# Reshaping a minibinder for a Nitrososphaerota response regulator

The target was a response regulator from Nitrososphaerota, or possibly one domain of it.

Target sequence: MHIRWIGCLVLSGRLGSRLSNNDRIVSVVDDDIGTATLFHEALRQNIDGVLVFSFTDPVMAFEHFVENKENYALVIADLRMPGLNGLELLKKVKTSNPNVRTILMSAYNFEEDILFLKYMEEGIIDSTIEKPVTMNRLYQRVREELDVH

Starting minibinder: DPNPNELLRVPIFVDDERGIVIIEVFDEDGELRATIYLDEDGNILVLGKLTASQVANIVEAAKKVLQ

Predicted complex (target, then binder):
């Protein structure tokens, strides 16, 4: 048995965690639990020098970004999510902090999607990942985006 | 929609083999609202819906309990 119960807390109220000025955040946003978990585990184990914050709720992901925008380096968002899709999320992110890199993930070819093409041209989306993706290709794309100044 | 003033019940577990803290978050009605995974490097995975303030508060409380 490797899982220990520690205790149960009852909480309300407000306190934020503290990030150092040197922390760099990469976030993964995908409403699919399996994908969010897989990418979270892959990135936290294989990308150095970053904190990986992963969310299945895109509204929460944007709220976290706003509260920590000076530490964000990269947002990776799936296209199809309820509430706030990846195009909308990355637009809001880039408008708020143009220095943050953005990757759109999609299982679908959007070469003819006018809004996608517009956001690529405007630099709202810095690059894409087509699913399914190998872990090595995921690491390569993430490392490439984190090296941009 | 999560309520930032809602009282949450937060059982905390540790997976010692993986070095992962598992934090389950139940609302006042006893429904699982979210699960948070925290590793020793500070990486965080949130499954479900919480506010950013709720996550920050829960993670800090969990870290203090684990000292």

The starting design paired two of its strands with the target's backbone. Strand 1 ran along the target's N-terminal stretch, from His2 to Leu11, while strand 4 joined the target strand around Val52 and Ser54. The binder's helix lay against target residues including Leu11, Met60 and Glu63. All structures and outcomes here were computed, and no binding was measured.

Each design was built on the template, meaning the best design so far. Mutated residues always belong to the binder, and the partners they touch belong to the target.

## Design 1: N43Y, A52L, V55L

Asn43 lay against the target's Arg44 and hydrogen-bonded to its Val52 backbone. Ala52 met Glu63 and His64, and Val55 touched Met60. Due to these mutations, the predicted interaction was severely undermined. No reliable pose emerged. All three side chains grew, so crowding was a plausible cause.

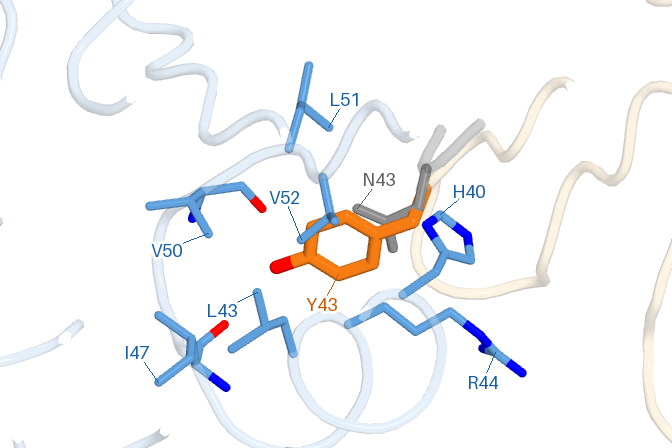
N43Y laid onto the template's pose near target Arg44 and Val52, with the old side chain gray, the new one orange and target residues blue. The close-ups each come from a single predicted structure, whose polar contacts are dashed; some don't hold up in repeat predictions, and the text doesn't count them.

## Design 2: L45I, S53A, A56R

Leu45 nestled among the target's Ala36, Thr37, His40 and Ser54. Ser53 grazed Leu15 and Glu67, and Ala56 rested on Gly16 and Ser17. The mutations were predicted to render the binder far less potent than the template. Its placement became uncertain. Isoleucine branches closer to the backbone than leucine and may have fitted that site poorly.

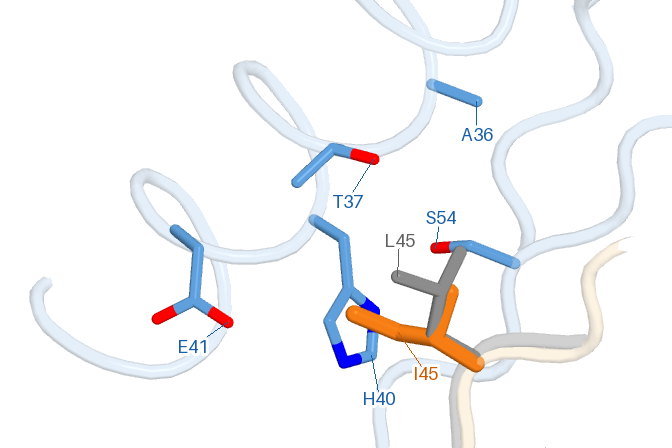
L45I laid onto the template's pose beside target Ala36, Thr37, His40 and Ser54.

## Design 3: R18N, E60D

Arg18 had no steady partner, while Glu60 lay against the target's Ser17. The variant bound worse, according to the model. Asn18 found no steady partner either, Asp60 only skimmed Gly16 and Ser17, and binder Ala56 lost Ser17. Although binder Asn57 gained Arg14, the shorter acid may have loosened the helix's hold.

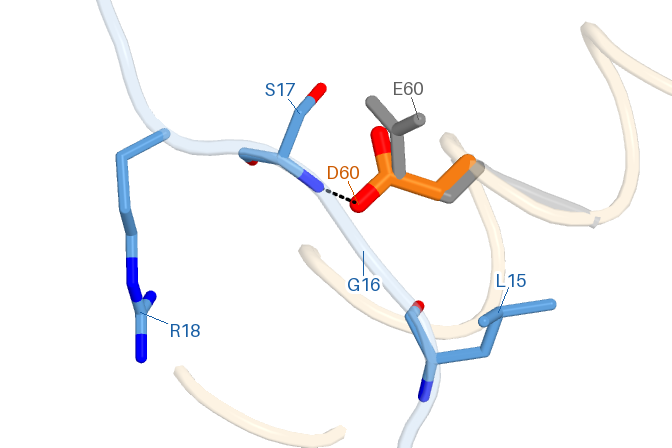
E60D beside target Gly16 and Ser17.

## Design 4: P11R, I12L, L45S

Pro11 touched the target's Cys8. Ile12 paired with the backbone of Ile6 and Gly7 and contacted Ile6 and Leu9, while Leu45 occupied its site by His40. When assessed computationally, the binder fell far short of the template. It had no dependable pose. Small, polar serine probably left leucine's site underfilled, though the strand 1 mutations could also have contributed.

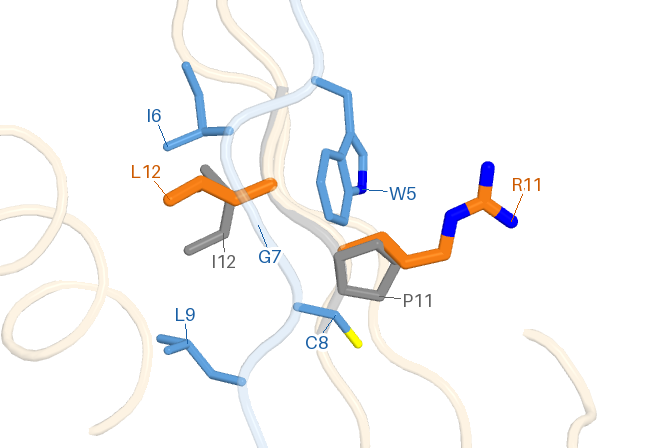
I12L and P11R laid onto the template's pose along target Trp5 to Leu9.

## Design 5: V10F, E17H, K49E

Val10 paired with the target's Leu9, Glu17 hydrogen-bonded to His2, and Lys49 rested against Asp57. Due to these mutations, the modelled interaction was weakened. Phe10 added contacts with target Val10 and Leu11, but binder Ala61 lost Leu11 and His17 lacked the hydrogen bond. Glu49 also put a negative charge beside Asp57, a likely source of repulsion.

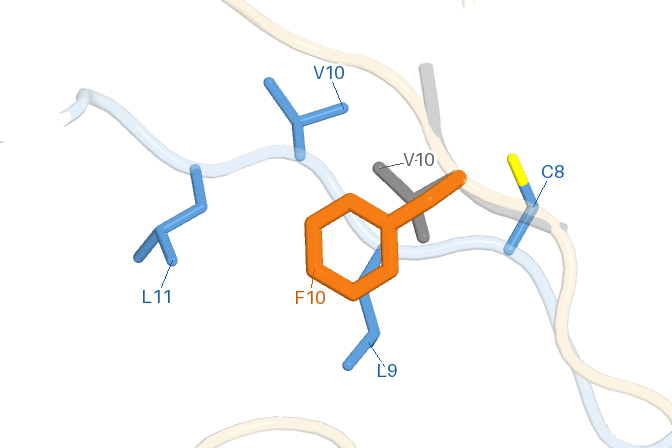
V10F beside target Leu9, Val10 and Leu11.

## Design 6: I20V, V65I

Ile20 brushed the target's Arg44, and Val65 lay against Leu9. These mutations were expected to leave the binder about as potent as the template, which was retained. Both new residues kept the same partners, suggesting room for small hydrophobic exchanges here.

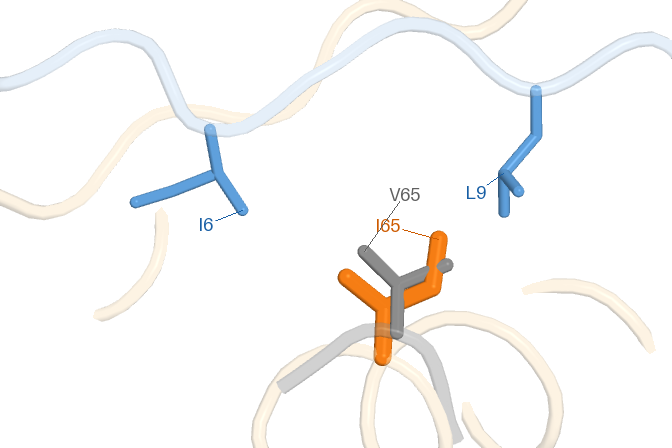
V65I near target Ile6 and Leu9.

## Design 7: R9E, E17Q, V46A

Arg9 grazed the target's Cys8 to Val10, and Glu17 bonded to His2. Val46 paired with Ser54 and Thr56 while its side chain met Phe55 and Met60. The variant was predicted to bind far worse. Glu9 and Gln17 preserved the old contacts, but Ala46 no longer reached Phe55. Elsewhere, binder Leu7 gained target Val10 and binder Ala56 lost Ser17. Reduced hydrophobic packing at position 46 was a plausible cause.

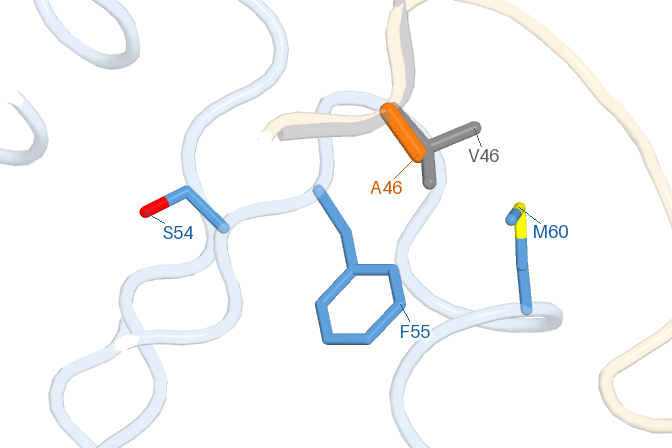
V46A beside target Ser54, Phe55 and Met60.

## Design 8: L50D, N57L

Leu50 rested on the target's Met60, and Asn57 hydrogen-bonded to the Ser12 backbone. In the computed assessment, the binder greatly underperformed the template. No convincing pose was found. Each mutation seemed mismatched: aspartate brought charge to a hydrophobic contact, and leucine's side chain could not hydrogen-bond.

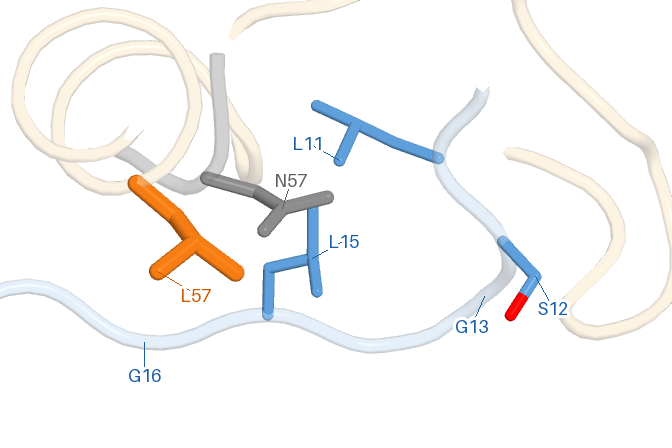
N57L beside target Ser12, Gly13 and Leu15.

## Design 9: L7E, P11D

Leu7 lightly touched the target's Leu11 and Ser12, and Pro11 lay on Cys8. Due to these mutations, the predicted interaction was reinforced, and this design became the template. Glu7 settled against target Val10, Asp11 only skimmed Trp5, Gly7 and Cys8, and binder Asn57 gained Arg14. Removing proline may have let strand 1 adopt a more regular shape, though neither mutation was tried alone.

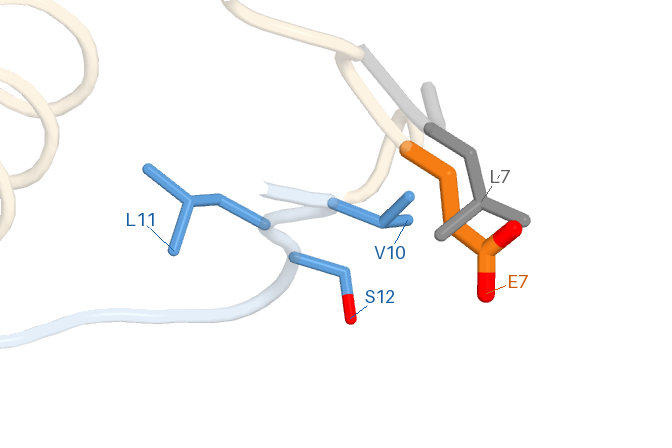
L7E near target Val10, Leu11 and Ser12.

## Design 10: G48Y, S53H

Gly48 made a backbone hydrogen bond to the target's Thr56, while Ser53 barely reached Arg14 and Glu67. The model suggested that these mutations would render the binder far less potent. It could not be placed with confidence. Glycine permits tight loop conformations, which tyrosine may have disrupted.

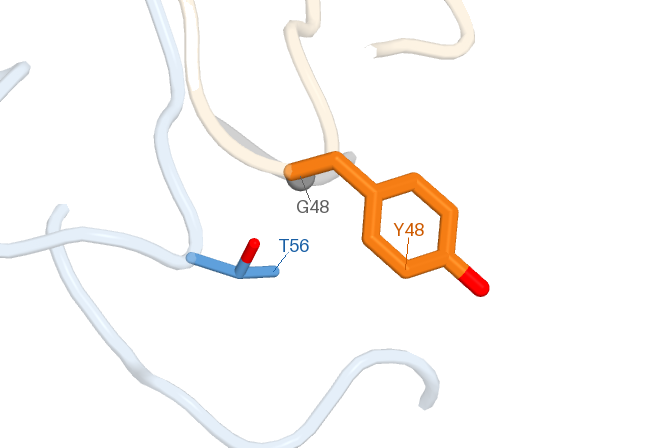
G48Y beside target Thr56.

## Design 11: L8F, N57S

Leu8 paired with the target's Leu11 backbone. In this template, Asn57 touched Arg14 and Leu15 and hydrogen-bonded to the Leu15 backbone. The variant was predicted to bind about equally, and the template stayed. Both hydrogen-bonding contacts survived, which probably explained the tolerance. Ser57 gave up the packing, while binder Val10 gained Leu11.

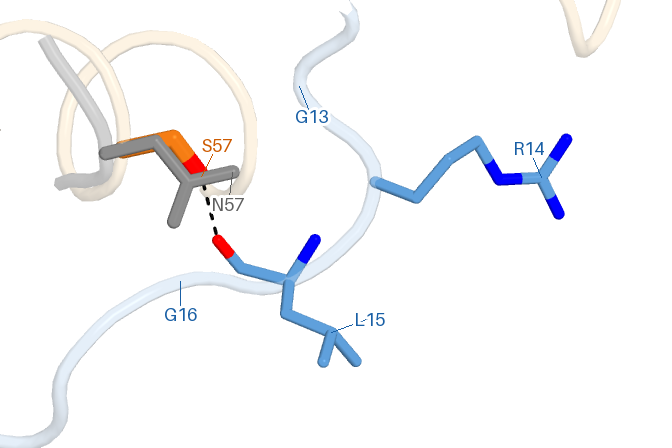
N57S near target Arg14 and Leu15.

## Design 12: L8Q, E17Y, N43Q

Leu8 paired with the target's Leu11, Glu17 touched His2, and Asn43 met Arg44 and Val52. Assessed by prediction, the binder performed far below the template. Yet all these contacts persisted, and Gln43 added Leu51. The contacts did not explain the decline.

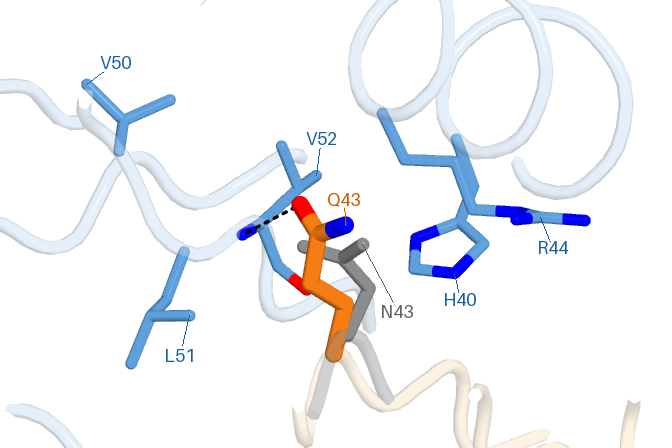
N43Q near target Arg44, Leu51 and Val52.

## Design 13: N43G, N57Y

Asn43 and Asn57 hydrogen-bonded to the target backbone at Val52 and Leu15, respectively. Due to these mutations, the computed interaction was badly undermined. Gly43 made only glancing contacts, and Tyr57 lay across Leu11, Ser12 and Gly13. Losing both hydrogen bonds probably outweighed gains elsewhere, including a bond from binder Asp39 to His40.

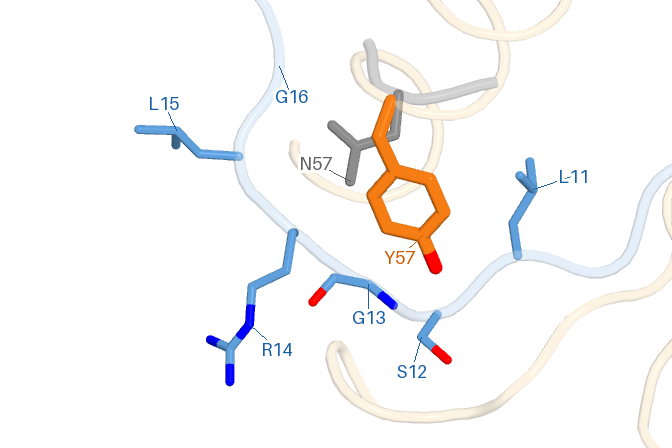
N57Y beside target Leu11 to Gly16.

## Design 14: D16E, L45R, A52P

Asp16 paired with the target's His2 and formed a salt bridge with Arg4. Leu45 met Thr37, His40 and Ser54, while Ala52 touched Glu63, His64 and Glu67. The mutations were expected to render the binder far less potent. No credible pose remained. Arginine may have been too long and charged for leucine's site, and proline, lacking a backbone NH, may have suited the approach to Glu63 poorly.

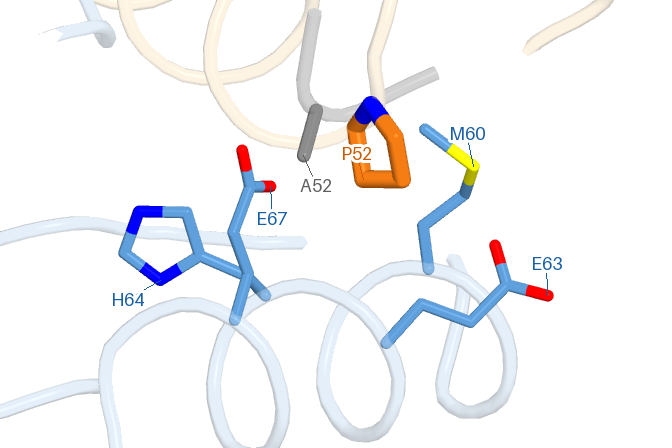
A52P near target Glu63, His64 and Glu67.

## Design 15: P4V, I58T

Pro4 grazed the target's Gly13, and Ile58 lay against Leu11. The variant bound better in the prediction and became the template, retaining L7E and P11D. Val4 had no steady partner and Thr58 still touched Leu11, so the contacts offered no clear explanation.

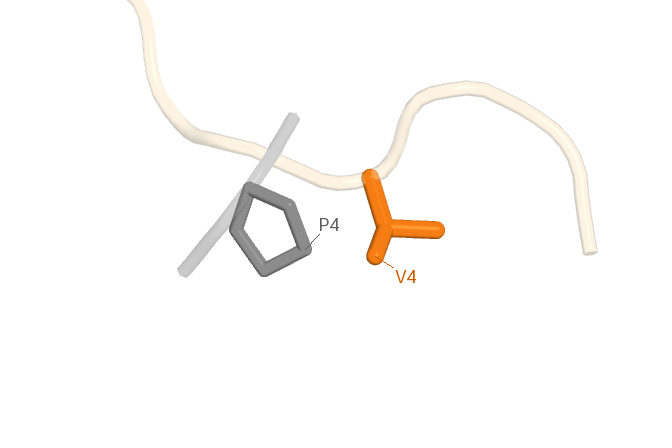
P4V, with the old binder laid onto the new pose and no target residue close enough to draw.

## Design 16: I44V, V55A, A56R

Ile44 paired with the target's Val52 and Ser54 and rested on Phe53. Val55 touched Met60, while Ala56 by now had no steady partner. When assessed computationally, the binder outperformed the template and replaced it. Val44 kept its contacts and Ala55 barely reached Met60. Arg56 lay against target Arg18 and formed a salt bridge with Glu67, while binder Ala52 regained its hydrogen bond and packing with Glu63.

The salt bridge plausibly helped, and the smaller Ala55 may have let the helix settle. A56R had also appeared in design 2, so any benefit seemed to depend on the accompanying residues.

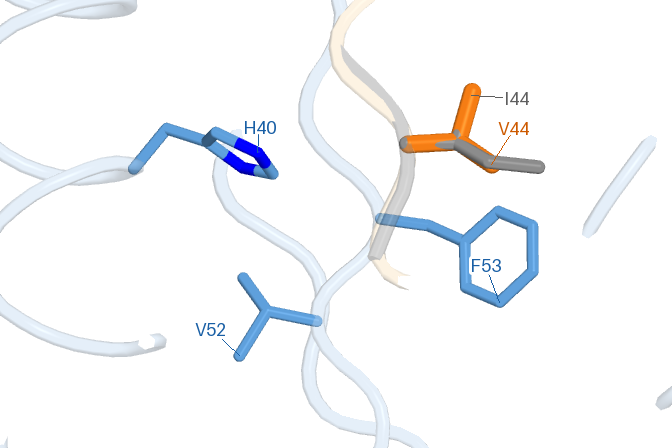
I44V near target Val52 and Phe53.

## Design 17: L8I, V10T, V46I

Leu8 paired with the target's Leu11. Val10 paired with Leu9 and touched Leu11, and Val46 met Phe55 and Met60. Due to these mutations, the predicted interaction was weakened. Ile8 and Ile46 kept their partners, and binder Glu60 regained Ser17. Thr10 added a hydrogen bond to the Leu9 backbone but lost Leu11, perhaps a poor trade on this hydrophobic stretch.

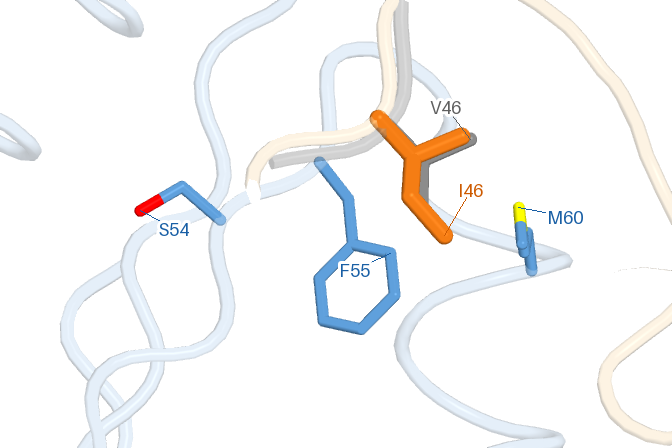
V46I beside target Ser54, Phe55 and Met60.

## Design 18: D39L, A61S

Asp39 formed a salt bridge with the target's Arg44, and Ala61 rested on Leu11. These mutations were predicted to render the binder far less potent than the template. Its pose became unreliable. Leucine could not pair with arginine's charge, and serine brought polarity to a hydrophobic contact, so either could have been responsible.

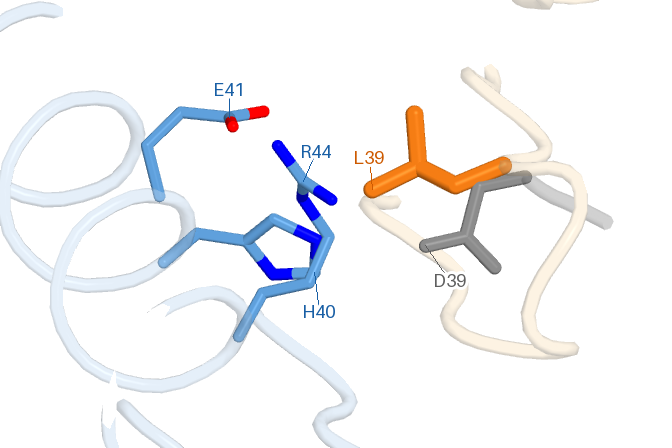
D39L near target His40, Glu41 and Arg44.

## What the target favored

Design 16 was the best overall, carrying P4V, L7E, P11D, I44V, V55A, A56R and I58T. It was predicted to bind far better than the starting design, with a confidently modelled interface.

Final sequence: DPNVNEELRVDIFVDDERGIVIIEVFDEDGELRATIYLDEDGNVLVLGKLTASQARNTVEAAKKVLQ

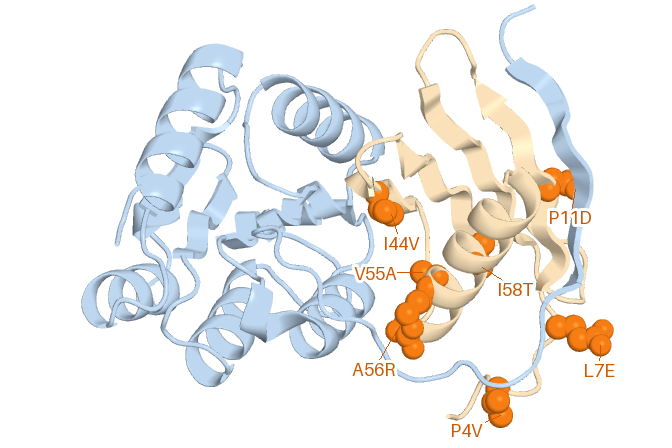
The final complex, with the target pale blue, the binder pale orange and side chains that differ from the start as orange spheres.

Because mutations came in groups, each preference remained an inference. The predictions favored preserving both strand pairings, through binder positions 8, 10, 12, 14 and 16 on one side and 44 and 46 on the other. Hydrophobic side chains of suitable size supported them: binder Val10 on Leu11, Ile12 on Ile6, Leu45 by His40, Val46 on Phe55 and Leu50 on Met60.

Around this core, the predictions favored binder Asp16 and Asp39 facing the target's Arg4 and Arg44, and binder Arg56 facing Glu67. They also favored asparagine at binder position 43, a small polar residue at 57, glycine at 48 and alanine at 52, 55 and 61. They argued against replacing binder Leu45 or Asn43, adding bulk at 48 or 52, making hydrophobic contacts polar, or placing an acid beside the target's Asp57.